Interviewer: A tryptophan on a helix marks this site on RelE, an addiction module toxin from Pseudomonadota. The target sequence is: MQVFKNAWFTRFARKERISSDDLLDAVNRVSQGLFDADLGSGVYKQRIARPGQGRSKGYRSILLFRKDERCFFVYGYAKSELENITAQEEIQFRLMARHVLNLSQDQLALLMANGQFEEVN

The starting nanobody is: QVQLQESGGGLVQPGGSLRLSCAASGFNLIFAVMSWVRQAPGEGREWVSSIYVLDGTTYYADSVKGRFTIARDNVKNTLYLLMDSLKSDDTAVYYCARRVLGRREPDSWGQGTQVTVSS

Co-folded model of the target and the binder:
Amino acid sequence: MQVFKNAWFTRFARKERISSDDLLDAVNRVSQGLFDADLGSGVYKQRIARPGQGRSKGYRSILLFRKDERCFFVYGYAKSELENITAQEEIQFRLMARHVLNLSQDQLALLMANGQFEEVN
Amino acid sequence: QVQLQESGGGLVQPGGSLRLSCAASGFNLIFAVMSWVRQAPGEGREWVSSIYVLDGTTYYADSVKGRFTIARDNVKNTLYLLMDSLKSDDTAVYYCARRVLGRREPDSWGQGTQVTVSS
């Protein structure tokens, strides 16, 4: 299972001090069927739990997931924020998932070389 | 380093037309939500139009519907605003802006291009 984050999420995670272990734990929970919502087409809403932080410091994410293959973190927000993902934006996330989850290894490597995605280790 | 550079503004008579361009670098437009926002002298910023670049779905403020068209060229990594039937009330600095899908606020802005509609 490879786990990635897009450039925007990379900056978000850095700003909010979300560790790679926090992200990998969130993905592992999705793999086990534990998620906040299944939006279809491999799009999931998933909380990011942060041990040692107060509950108000938690985060939510949108990830694009194909079991036993790939996961991409593409959006995130603090748990205290009002959810602002509309039905139209859910459609857009599903379209993104179809595009992104079907990238060839060569296509993904080019996007990583250009800084559009980064692997989570 | 995301950069957005607008061009194509100028002076035009009422009823005239202009095409604004926004050249983007440092990111691929295809996953972005791109917008045009304008600011008239002494006014706050007013949202004009947005496009979900991946499938081309567009939205317009009521004040510009039927007169303005937002478009993109993914090969040139460029956003456009085609403005027809211009009115004096359209006089403003026009900015292009990028936002991430799911966020309402832009995270990147251009420098702006002046549009002046004057008889």
């Amino acid at each position: 299972m490879q786990v990635f984050k897009n450039a925007w999420f990379t900056r978000f995670a850095r700003k909010e001090r979300i560790s790679s272990d926090d992200l990998l734990d969130a993905v592992n929970r999705v793999s086990q069927g534990l998620f906040d919502a299944d939006l279809g087409s491999g799009v999931y809403k998933q909380r990011i739990a942060r041990p040692g932080q107060g509950r108000s410091k938690g985060y939510r994410s949108i990830l694009l997931f194909r079991k036993d293959e790939r996961c991409f973190f593409v959006y995130g927000y603090a748990k205290s924020e009002l959810e602002n993902i509309t039905a139209q934006e859910e459609i857009q996330f599903r379209l993104m998932a179809r595009h992104v989850l079907n990238l060839s290894q060569d296509q993904l490597a080019l996007l990583m070389a250009n800084g559009q995605f980064e692997e989570v280790n | 380093q995301v950069q957005l550079q607008e061009s194509g503004g100028g002076l035009v008579q009422p009823g005239g037309s202009l095409r604004l361009s926004c050249a983007a670098s440092g990111f691929n437009l295809i996953f972005a939500v791109m917008s045009w926002v304008r600011q008239a002298p002494g006014e706050g910023r007013e949202w004009v139009s947005s496009i979900y670049v991946l499938d081309g779905t567009t939205y317009y403020a009521d004040s510009v519907k039927g007169r303005f068209t937002i478009a993109r060229d993914n090969v040139k990594n460029t956003l456009y605003l085609l403005m027809d039937s211009l009115k004096s009330d359209d006089t403003a600095v026009y900015y292009c802006a990028r936002r991430v899908l799911g966020r309402r606020e832009p995270d990147s802005w251009g420098q702006g291009t002046q549009v002046t509609v004057s008889s």

How do they meet?

Designer: The structures are computed, so read every binding effect as a prediction rather than a measurement. Numbering runs sequentially along each chain, not by an antibody scheme. In the binder's CDR3 loop, Val100 and Arg103 rest against that tryptophan, target Trp8, and its neighbour Tyr75. Binder Phe31 in CDR1, and Tyr52 and Leu54 in CDR2, lie along the target's helical stretch from Gln88 to Val100.

Interviewer: How does binding shift, if at all, with the binder mutations Tyr52Phe and Arg103Ser?

Designer: It is predicted to shift downward, so the start remains the incumbent. Arg103's salt bridge to target Glu81 goes, and serine only grazes target Asn6 and Phe93. The binder docks differently, with residue 52 leaving target Gln88, Glu89 and Gln92 for Met96 and His99. Either mutation could be responsible.

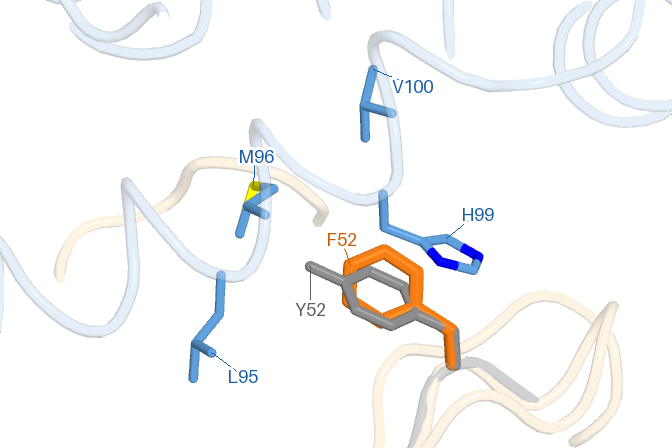
Tyr52Phe with the old binder laid onto the new pose, showing the old side chain in gray, the new in orange, and target Leu95, Met96, His99 and Val100 in blue. Each close-up shows one of several predicted models, with close polar atoms joined by dashes; the text counts only contacts that most of the models share.

Interviewer: Should I worry about Phe31Tyr with Tyr59Thr?

Designer: No, the pair is expected to enhance binding and becomes the incumbent. Tyr31 keeps the ring's contacts with target Met96, His99 and Val100, reaches Gln116 and Phe117, and hydrogen-bonds to His99. Tyrosine plausibly suits a greasy patch with a polar rim. Binder residue 59 gives up only a faint touch on target Gln88.

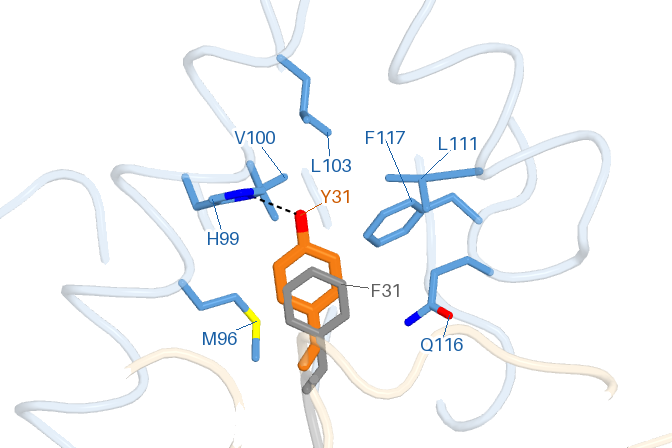
Phe31Tyr among target Met96, His99, Val100, Gln116 and Phe117.

Interviewer: Hypothetically, would Tyr52Arg make binding worse or better?

Designer: Far worse, by prediction. Tyr52 lies against target Gln88 and Gln92, whereas the arginine variant has no reliable placement. A flexible, charged chain may be a poor substitute for a flat ring against this helix.

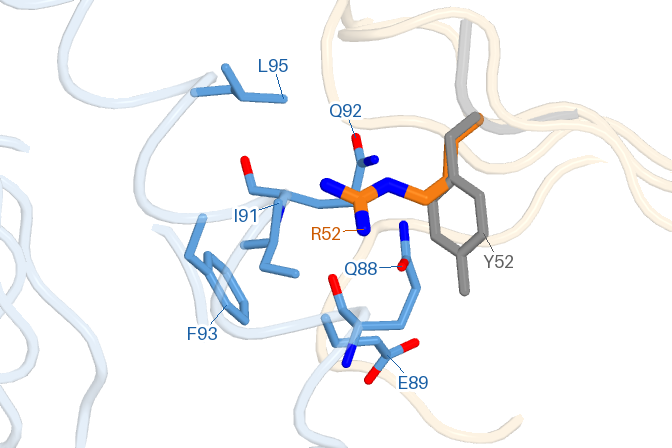
Tyr52Arg laid onto the earlier pose, near target Gln88, Glu89 and Gln92.

Interviewer: Briefly: Arg103Pro and binding?

Designer: It badly impairs predicted binding. Arg103 leans on target Trp8 and Tyr75, and with proline no convincing complex emerges. Proline restricts the backbone, which this particular design may not accommodate.

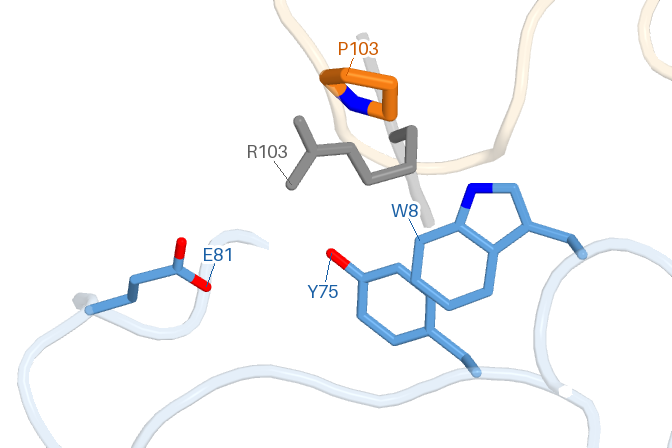
Arg103Pro laid onto the earlier pose, beside target Trp8, Tyr75 and Glu81.

Interviewer: Can you tell me how binding shifts with Leu29Asp and Asp55Gly?

Designer: Upward in the prediction, and both carry forward. Leu29 has no stable partner, while Asp29 hydrogen-bonds to target Gln116. Gly55 gives up a hydrogen bond to target Gln92 and only brushes Leu95. Binder Phe27 also settles against target Leu111, Asn114 and Gln116, although binder Asn28 and Tyr31 lose Gln116, and binder Leu101 loses target Glu89. The new CDR1 contacts may outweigh these losses, but neither mutation can be credited alone.

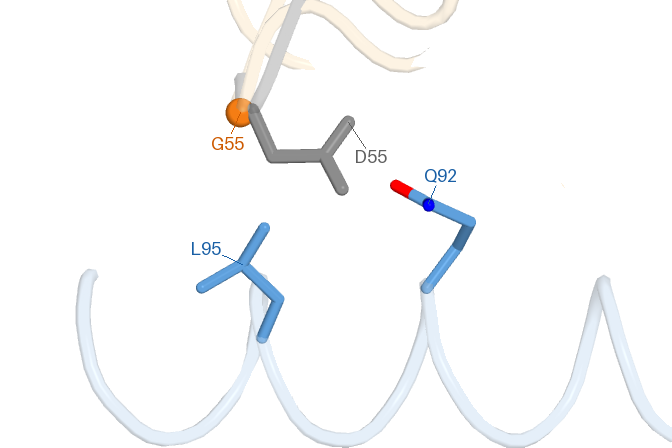
Asp55Gly next to target Gln92 and Leu95.

Interviewer: Is Thr59Tyr any cause for concern?

Designer: Yes, binding is predicted to worsen, so Thr59 stays. Threonine has no lasting contact, and tyrosine adds a hydrogen bond to target Gln88. But binder Phe27 loses target Leu111, Asp29 loses its bond to target Gln116, and Tyr52 its packing against target Glu89. A local gain seems to cost fit elsewhere.

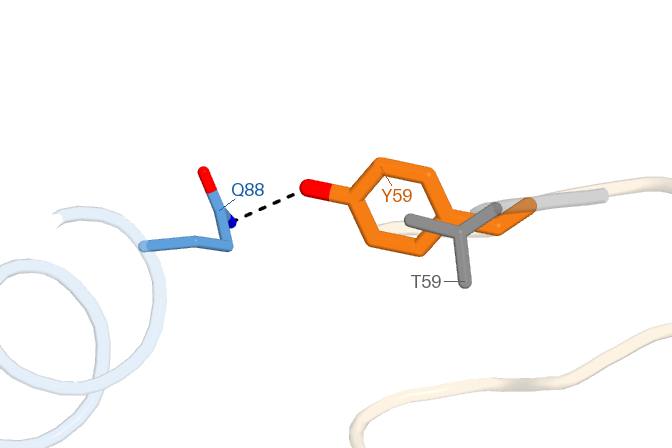
Thr59Tyr beside target Gln88.

Interviewer: On the present incumbent, would Arg103Pro be worse or better?

Designer: Better, the prediction says, and it is kept. Arg103 by now contacts only target Tyr75, while proline meets both Tyr75 and Trp8. Its nonpolar ring can sit well against aromatic faces. Only Leu29Asp and Asp55Gly separate this variant from the earlier proline one, so the effect appears to depend on that background, though the contacts don't show why.

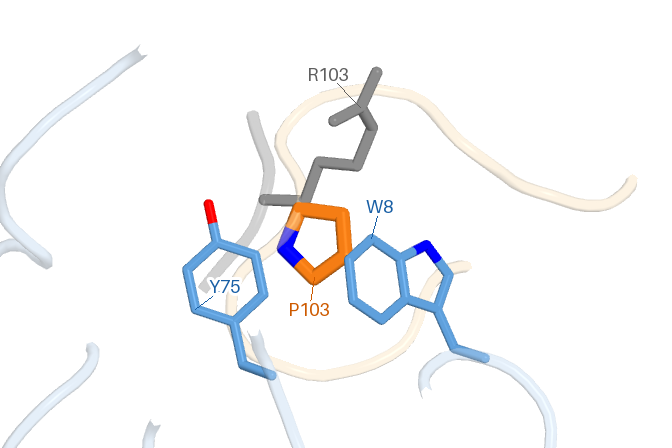
Arg103Pro against target Trp8 and Tyr75.

Interviewer: In short: Tyr31Phe and binding?

Designer: It impairs modelled binding. Phenylalanine still touches target Met96, His99, Val100 and Phe117 but cannot make the hydrogen bond to His99. Binder Phe27 loses target Leu111, and a new salt bridge from binder Arg104 to target Glu89 apparently fails to compensate. This variant isolates the value of the hydroxyl.

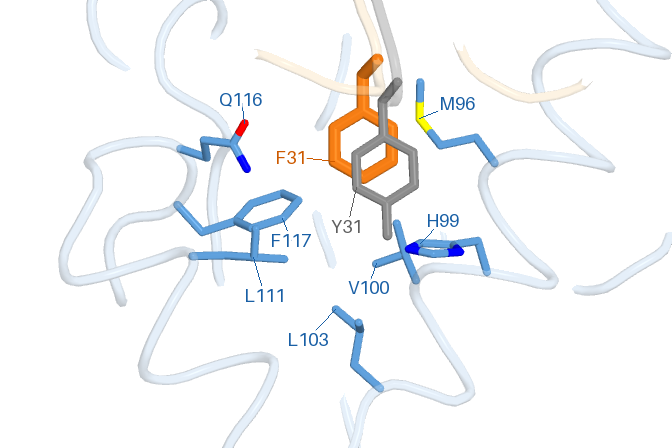
Tyr31Phe among target Met96, His99, Val100 and Phe117.

Interviewer: Which way, if any, does binding move with Tyr31Ile and Tyr52Lys?

Designer: Sharply downward, as computed, with no trustworthy pose. In the incumbent, Tyr31 hydrogen-bonds to target His99 and Tyr52 to target Glu89. Removing both rings and both hydroxyls probably strips away too much, though their shares can't be separated.

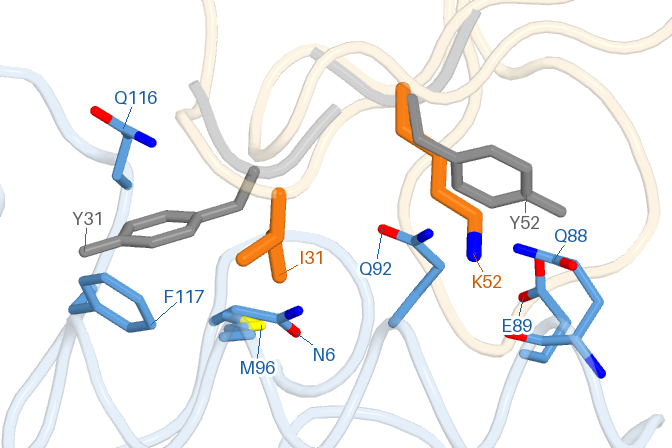
Tyr31Ile and Tyr52Lys laid onto the earlier pose, near target Glu89, Gln92, Met96 and Phe117.

Interviewer: Should Leu101Thr with Gly102Trp worry me?

Designer: Yes, binding is predicted to worsen greatly, and the binder finds no dependable position. Leu101 nestles against target Gln92, Phe93 and Met96, and Gly102's backbone hydrogen-bonds to target Glu89. Threonine offers less greasy surface, and tryptophan may not fit where the backbone comes so close.

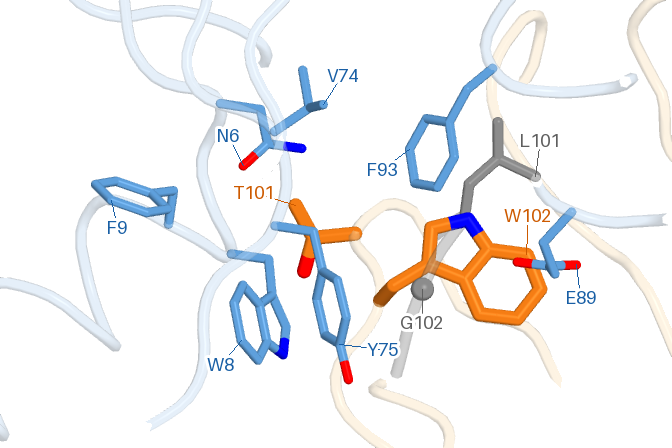
Leu101Thr and Gly102Trp laid onto the earlier pose, near target Trp8, Tyr75, Glu89 and Phe93.

Interviewer: Suppose Tyr31Phe comes with Pro103Arg. Worse or better?

Designer: Much worse in the model. Arginine retains proline's partners, target Trp8 and Tyr75, but the pose shifts and binder residues 30 and 31 both lose target His99. Binder Phe27 trades target Leu111 and Asn114 for Ala7 and Gly115. The drop exceeds that of Tyr31Phe alone, suggesting that proline helps hold the arrangement.

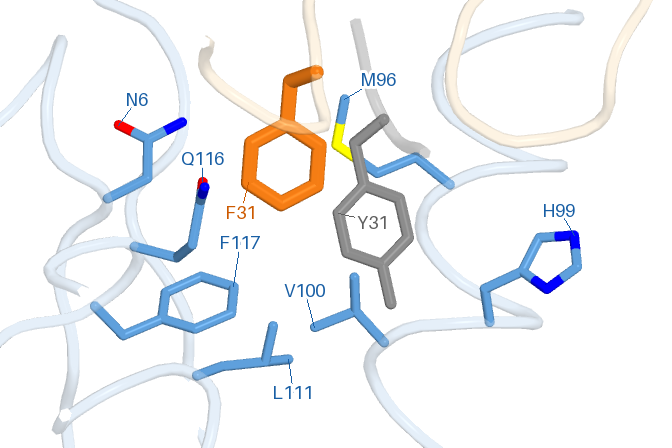
Tyr31Phe with target Asn6, Met96, His99, Val100 and Phe117.

Interviewer: Briefly: Tyr52Arg on this incumbent?

Designer: It severely impairs predicted binding, again leaving no credible pose. Tyrosine lies across target Gln88, Glu89 and Gln92 and hydrogen-bonds to Glu89. A nearby acid is apparently not enough to make a positive charge welcome here.

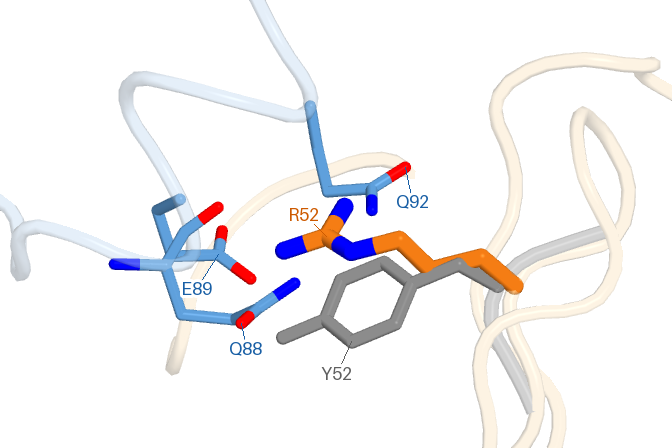
Tyr52Arg laid onto the earlier pose, beside target Gln88, Glu89 and Gln92.

Interviewer: How does binding respond, if at all, to Asp29Gln and Tyr31Ile?

Designer: It is predicted to fall steeply. Gln29 merely skims target Gln116, where aspartate makes a hydrogen bond, and Ile31 keeps only target Met96 of tyrosine's partners. The pose shifts, and binder Phe27 loses target Leu111 and Gln116. Isoleucine seems too short to span the patch.

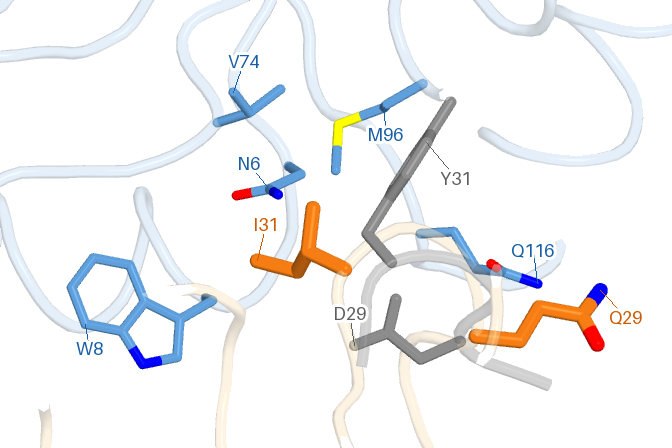
Tyr31Ile and Asp29Gln with the old binder laid onto the new pose, near target Trp8, Met96 and Gln116.

Interviewer: Need I be concerned about Ile30Phe with Tyr31Ile?

Designer: Yes, binding is expected to be far weaker. In a shifted pose, residue 30 leaves target His99 for Met96, Val100, Gln116 and Phe117, while Ile31 holds only target Met96. Binder Phe27 loses target Leu111, and Leu54 loses target Leu95. A ring next door covers much of Tyr31's patch, yet seemingly cannot replace it.

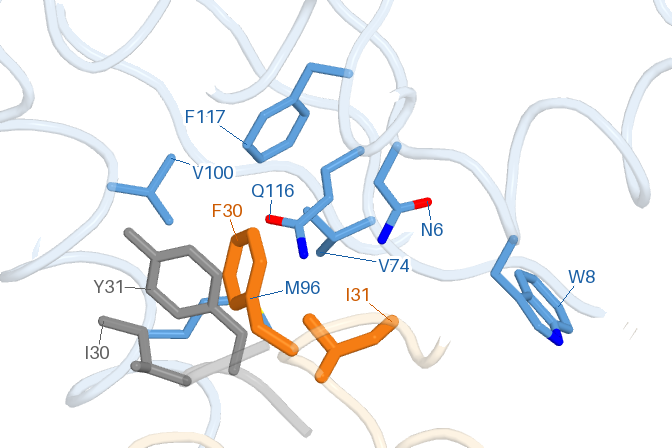
Tyr31Ile and Ile30Phe near target Met96, Val100, Gln116 and Phe117.

Interviewer: Would Asp29His with Gly102Phe make a worse binder or a better one?

Designer: A far worse one, by prediction, with no settled pose. The mutations affect Asp29's hydrogen bond to target Gln116 and Gly102's backbone bond to target Glu89. Crowding at 102 would fit the tryptophan result, but both variants carry a second mutation.

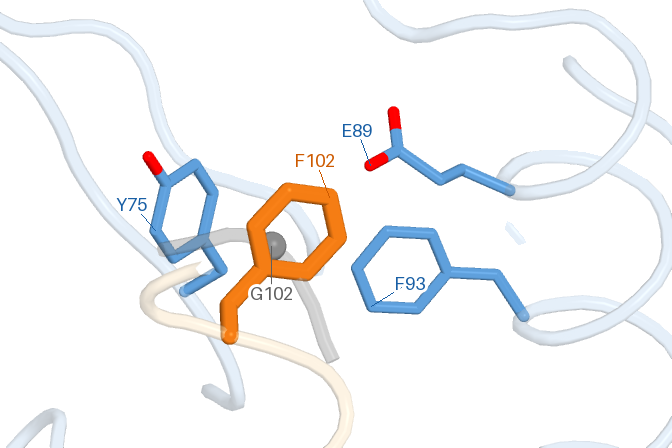
Gly102Phe laid onto the earlier pose, near target Tyr75, Glu89 and Phe93.

Interviewer: Quickly: Tyr31Ala plus Arg104Leu, and binding?

Designer: The pair impairs computed binding. The binder sits differently, with Ala31 touching target Gln116 instead of tyrosine's patch. Leu104 meets target Glu89, Gln92 and Phe93, whereas Arg104 has no consistent partner. That packing may partly offset the lost ring.

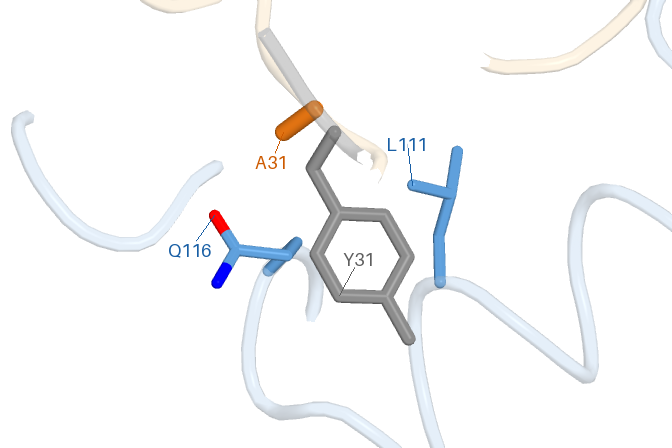
Tyr31Ala with the old binder laid onto the new pose, near target Leu111 and Gln116.

Interviewer: Which variant ranks highest overall?

Designer: The incumbent, with Leu29Asp, Phe31Tyr, Asp55Gly, Tyr59Thr and Arg103Pro. It is predicted to bind far better than the start, through a confidently modelled interface. Its sequence is: QVQLQESGGGLVQPGGSLRLSCAASGFNDIYAVMSWVRQAPGEGREWVSSIYVLGGTTTYADSVKGRFTIARDNVKNTLYLLMDSLKSDDTAVYYCARRVLGPREPDSWGQGTQVTVSS

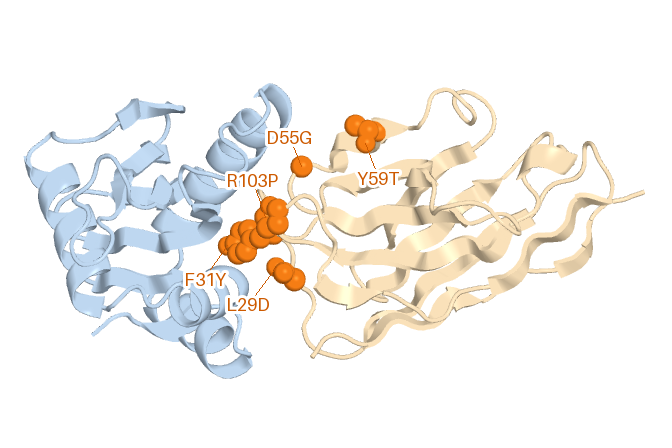
The whole final complex, with the target pale blue, the binder pale orange and side chains that differ from the start as orange spheres.

Interviewer: So what does this target want from a binder?

Designer: The predictions favor tyrosines that both pack and hydrogen-bond: one at 31 for target Met96, His99, Val100 and Phe117, and one at 52 for target Gln88, Glu89 and Gln92. In the best variant, binder Phe27 and Asp29 hold the region around target Gln116. In CDR3, binder Arg99 and the Gly102 backbone engage target Glu89, Leu101 covers target Phe93 and Met96, and binder Val100 and Pro103 offer nonpolar surface to target Trp8. That proline is favored only with Asp29 and Gly55 present.

The predictions argue against arginine at 52, tyrosine at 59 and losing the hydroxyl at 31. Less certainly, since the evidence comes from paired mutations, they also disfavor nonaromatic residues at 31 and bulk at 102.